The target is a Cache domain-containing protein from Clostridium.

Target sequence: MADKSGNGLNSGGQTVNISDRDYFKTAMSGTSTVSSPLTDKTTKKTLMTYSAPIKNNDQIVWVLSFARDAKEVSDKISTITFRKTVKTCLIDGNGTTIGHYDYKRVQEGENVIEIAKTNTELSELAKNFEKMKAGENGYGEYKFNGDKRVISYYSIPELNCSVGLMG

Starting binder sequence: MSEEERIKKFYKNNLKTLEVIAEISRKKFKKRGLSYKDIAEFVAMYEKEFKELMWDLALGFDEKEIDKFVEEKLQEFLEYRKKKNQ

All structures and outcomes here were computed, and none comes from a binding measurement.

## Variant 1: E3D

E3D shortened binder Glu3, in the first helix, which formed a salt bridge with target Arg83, hydrogen-bonded to the backbone of Phe82 and Arg83, and lay against Thr81 and Phe82. Checked in silico, it looked like an upgrade and became the reference. Asp3 kept all these contacts, so they do not explain the gain.

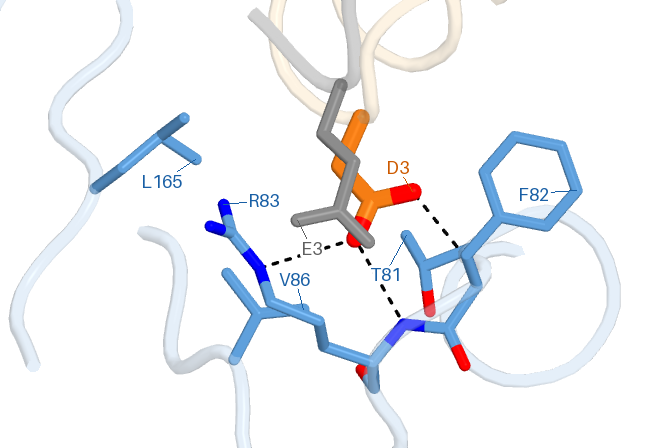
E3D beside target Thr81, Phe82 and Arg83, with the old side chain gray, the new one orange and target residues blue. Each close-up shows one of several predicted models, with close polar atoms joined by dashes; the text follows the consensus of the predictions, so the two can differ.

## Variant 2: Y11M, K37E, I39M

Binder Tyr11 rested on target Ile77 and Leu90. In the second helix, Lys37 grazed target Trp62 and Ile39 had no lasting contact. Relative to the reference, Y11M, K37E and I39M made the predicted interaction much stronger, and all were carried forward.

Met11 additionally reached target Ile156 and Leu159, Glu37 settled against Trp62, and Met39 met the target's Met1. Flexible methionine may fit the hydrophobic patch better than a rigid ring, though no replacement was tested alone.

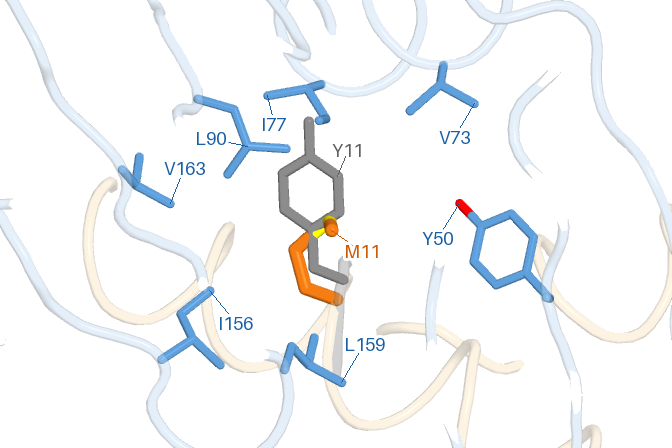
Y11M among target Ile77, Leu90, Ile156 and Leu159.

## Variant 3: E4R

E4R reversed the charge of binder Glu4, which paired with target Arg83, hydrogen-bonded to Ser152 and touched Tyr154 and Leu165. The modelled binder was likely looser than the reference. Arg4 retained only Tyr154, and probably suffered from trading a salt bridge for a positive charge near Arg83.

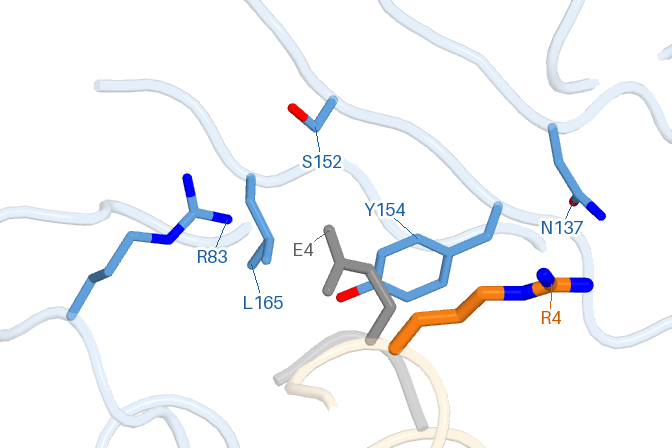
E4R with target Arg83, Ser152, Tyr154 and Leu165.

## Variant 4: K12H, V43M, E47W

Binder Lys12 touched target Ile156 and formed a salt bridge with Glu158. Val43 contacted target Met1, Leu64 and Phe66, while Glu47 lay against Ser11 and Phe66 and hydrogen-bonded to the Ala67 backbone. When K12H, V43M and E47W were introduced, predicted binding was greatly weakened.

His12 lost steady contact, Met43 kept only Leu64, and Trp47 gave up the hydrogen bond. Any of these losses could have contributed.

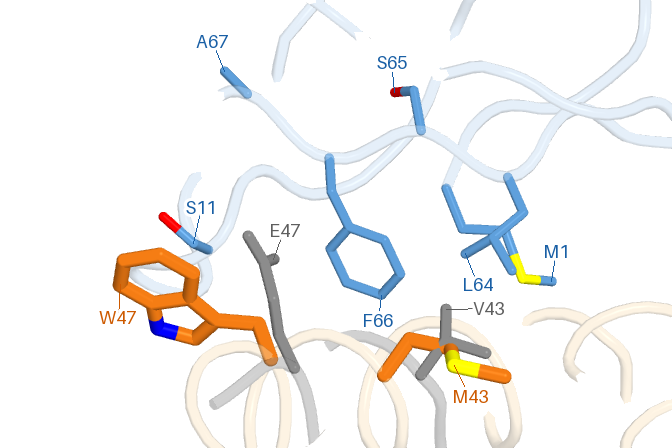
E47W and V43M near target Met1, Ser11, Leu64, Phe66 and Ala67.

## Variant 5: E47W

This variant tested E47W alone, replacing the binder glutamate that bonded to the backbone of target Ala67. The binder was expected to bind less tightly. Trp47 still touched target Ser11 and Phe66, but its ring apparently could not make up for the missing hydrogen bond. The drop was smaller than in variant 4, suggesting that K12H, V43M or both had added harm.

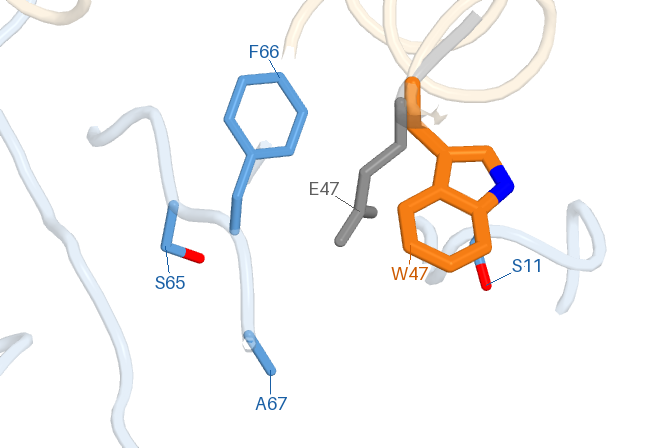
E47W beside target Ser11, Phe66 and Ala67.

## Variant 6: V43A, K51V, W55F

V43A, K51V and W55F shrank side chains along the second helix. Binder Val43 touched target Met1, Leu64 and Phe66; Lys51 contacted Phe66, Arg68 and the Ala67 backbone; Trp55 lay against Arg68, Glu72 and Lys76. In silico, the set looked like an upgrade and became the reference.

Ala43 kept only Phe66. Val51 lost the Ala67 hydrogen bond but preserved its own backbone bond to Arg68, and Phe55 added target Val73. Removing a positive charge beside Arg68 may have helped, as may the smaller ring, but their effects were not separated.

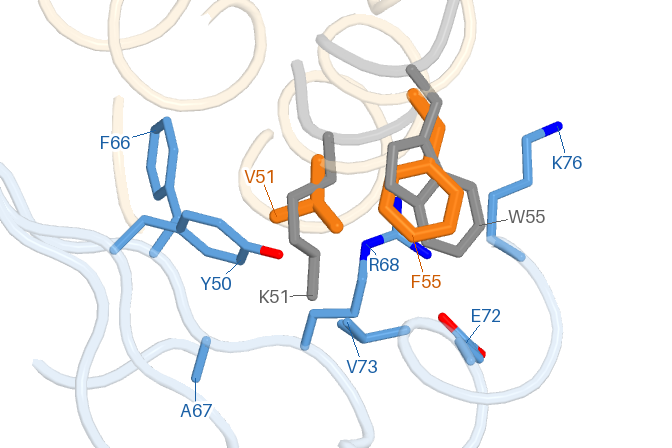
W55F and K51V with target Phe66, Arg68, Glu72, Val73 and Lys76.

## Variant 7: R26E, E52D, I66V

Binder Arg26 touched target Ile54 and hydrogen-bonded to Asn56 and the Lys55 backbone. Glu52 paired with target Arg68 but sat near the like-charged Glu72, and Ile66, in the third helix, had no steady contact. R26E, E52D and I66V made the predicted interaction neither stronger nor weaker, so the reference stood.

Glu26 kept Ile54 and Asn56, Asp52 only brushed Arg68, and Val66 remained uninvolved. Losing an attraction and a repulsion together at position 52 may have evened out.

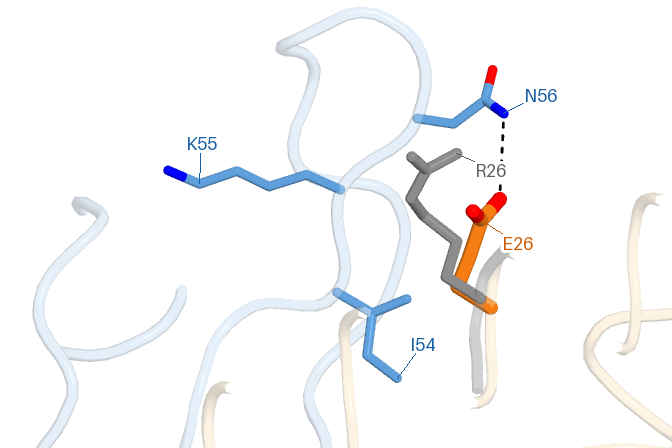
R26E beside target Ile54, Lys55 and Asn56.

## Variant 8: F10R, A40V, E52K

Binder Phe10 lay on target Lys76, Ile77 and Ile80, Ala40 sat against Met1 and Trp62, and Glu52 paired with Arg68. Carrying F10R, A40V and E52K, the modelled binder was likely far looser.

Arg10 lost Ile77 and brought a positive charge near Lys76, Val40 exchanged Trp62 for Leu9, and Lys52 made no lasting contact. Binder Asp3 also lost its hydrogen bonds to the target backbone. Putting charge on a largely hydrophobic patch was a plausible cause among several.

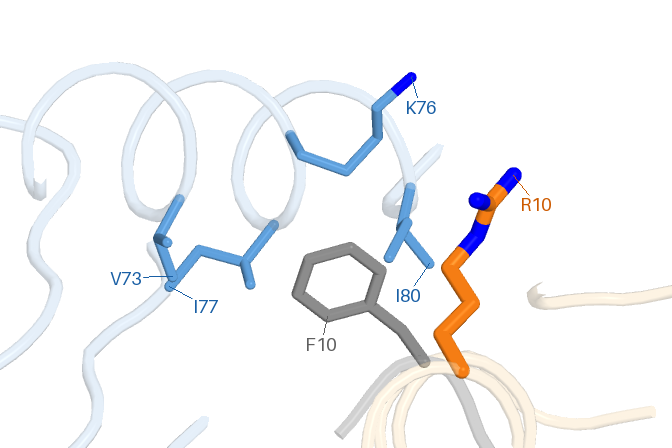
F10R with target Val73, Lys76, Ile77 and Ile80.

## Variant 9: R6Y, L15F, E19D

Binder Arg6 hydrogen-bonded to the backbone of target Ile80 and touched Phe82. Leu15 contacted target Ser32, Thr33, Tyr50 and Leu159, while Glu19 leaned on and bonded to Ser32. Introducing R6Y, L15F and E19D weakened predicted binding.

Tyr6 merely rested on Ile80, Phe15 added Val34, and Asp19 kept only its hydrogen bond. The lost Arg6 bond or crowding by Phe15 might account for the decline.

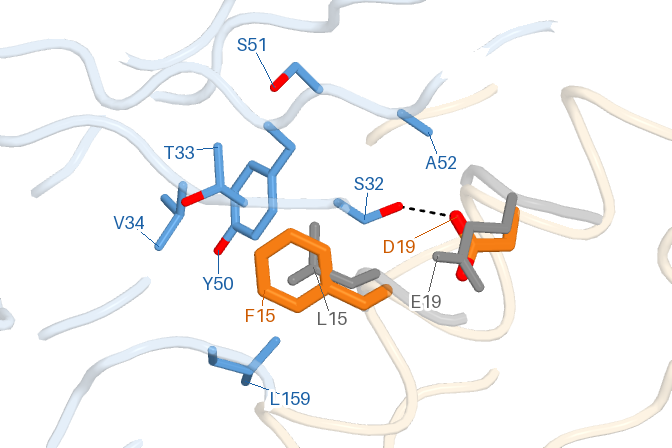
L15F and E19D near target Ser32, Thr33, Val34, Tyr50 and Leu159.

## Variant 10: D3K

D3K reversed the charge of binder Asp3, which held the target loop from Thr81 to Arg83. The binder was expected to bind much less tightly. Lys3 touched target Phe82 and Tyr154, but the salt bridge and backbone hydrogen bonds vanished. Since both glutamate and aspartate made those bonds, this loop appears to need a carboxylate.

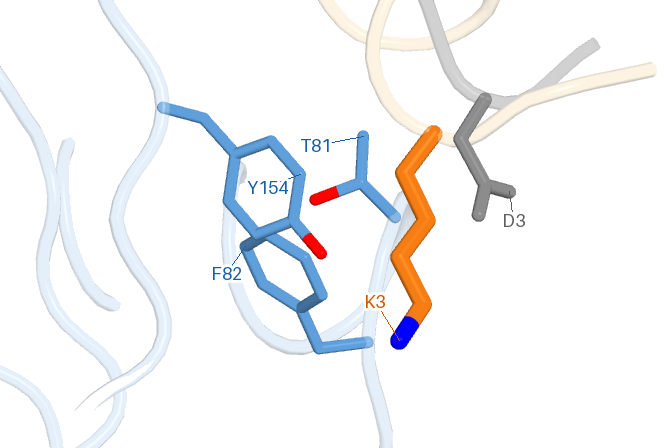
D3K with target Thr81, Phe82 and Tyr154, the old binder overlaid on the new pose.

## Variant 11: F10Y, L18I, Y36H

Binder Phe10 covered target Lys76, Ile77 and Ile80. Leu18 nestled against the strand residues Tyr50, Ser51, Ala52, Leu64 and Phe66, and Tyr36 touched Met1, Val61 and Trp62. Checked in silico, F10Y, L18I and Y36H looked like a downgrade.

Tyr10 gained a hydrogen bond to target Arg68 and Ile18 added Ser65, while His36 lost Met1. The added contacts did not ensure a better fit, perhaps because isoleucine branches differently or histidine covers less surface.

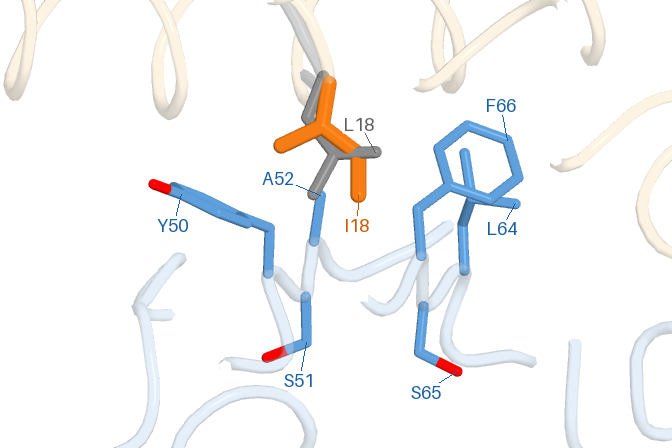
L18I against target Tyr50, Ala52, Leu64, Ser65 and Phe66.

## Variant 12: K68E

K68E changed binder Lys68, a third-helix residue without steady target contact. The predicted interaction was about as strong as the reference's. Glu68 made no contact either, which probably explains why the charge mattered little.

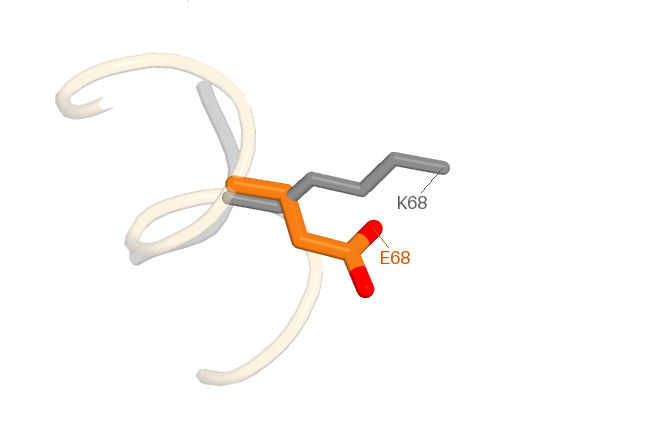
K68E, with no target residue close enough to be drawn.

## Variant 13: K12Q, A40F, A44I

Binder Lys12 paired with target Glu158 and touched Ile156, Ala40 sat against Met1 and Trp62, and Ala44 skimmed Leu9, Asn10 and Ser11. With K12Q, A40F and A44I, the modelled binder was likely much looser.

Gln12 reduced the salt bridge to a hydrogen bond. Phe40 reached target Gly8 and Leu9, Ile44 pressed on Leu9, and binder Glu37 lost Trp62. The extra bulk may have displaced the second helix, compounding the lost charge pair.

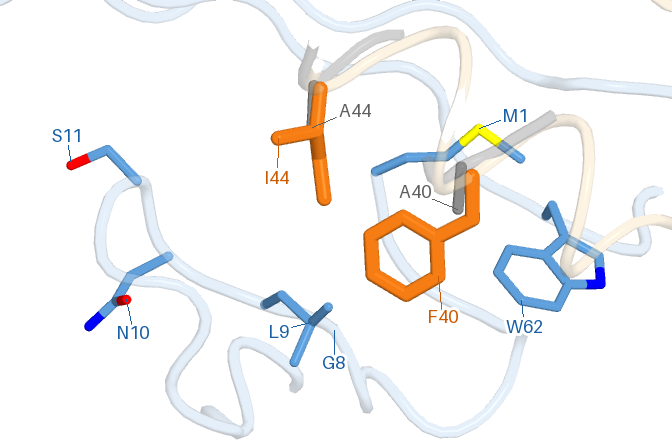
A40F and A44I near target Met1, Gly8, Leu9 and Trp62.

## Variant 14: R81L

R81L replaced binder Arg81, in the third helix, which had no lasting target contact. When it was introduced, predicted binding was essentially unchanged. Leu81 likewise stayed clear of the target, so its hydrophobic surface presumably had nothing to offer the interface.

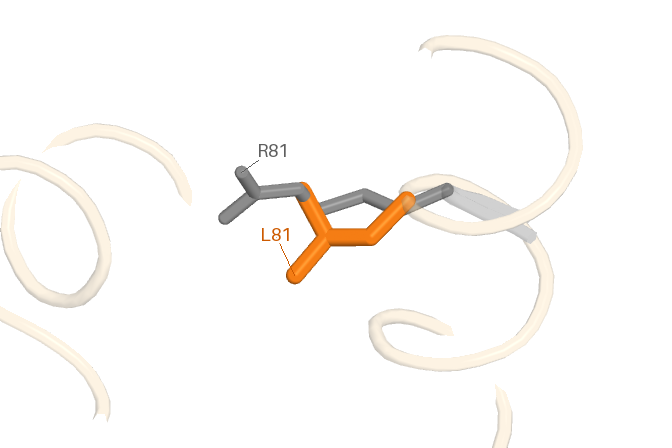
R81L, with no target residue near enough to be shown.

## Variant 15: A40Y, E47M, F50Y

Binder Ala40 adjoined target Met1 and Trp62, Glu47 contacted Ser11, Phe66 and the Ala67 backbone, and Phe50 lay on Phe66. With A40Y, E47M and F50Y, the binder was expected to bind far less tightly.

Tyr40 added hydrogen bonds to the backbone of target Gly8 and Leu9, but Met47 kept only Phe66 and the binder's Tyr50 shifted to Leu64. Losing the Ala67 bond probably hurt, as in variant 5, and position 40 may again have been crowded.

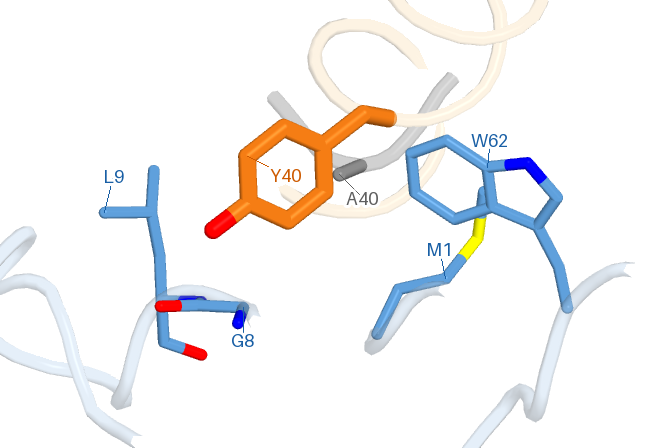
A40Y with target Met1, Gly8, Leu9 and Trp62.

## The final design

Variant 6 was the best overall, carrying E3D, Y11M, K37E, I39M, V43A, K51V and W55F. It had a confidently modelled interface and was predicted to bind much more tightly than the starting binder.

Final binder sequence: MSDEERIKKFMKNNLKTLEVIAEISRKKFKKRGLSYEDMAEFAAMYEKEFVELMFDLALGFDEKEIDKFVEEKLQEFLEYRKKKNQ

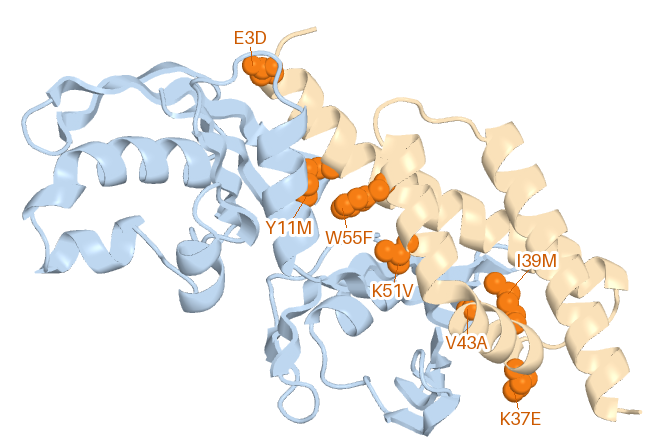
The final complex, with the target pale blue, the binder pale orange and side chains that differ from the start as orange spheres.

The predictions favor acidic side chains at binder positions 3 and 4, facing target Arg83, and Glu47 bonded to the Ala67 backbone. Single replacements support these preferences. With less certainty, they favor keeping binder Lys12 opposite target Glu158 and Arg6 at the Ile80 backbone.

Hydrophobic binder residues carry much of the remaining interface: Phe10 and Met11 around target Ile77 and Leu90, Leu15 and Leu18 near Tyr50, Tyr36 at Trp62, Phe50 and Val51 at Phe66, and Phe55 at Val73. Alanine appears to suit positions 40 and 43, and every variant enlarging position 40 fared much worse, although always alongside other replacements. The predictions argue against positive charge near target Arg83 or Lys76 and against trading backbone hydrogen bonds for bulk, while the tested third-helix positions made little difference.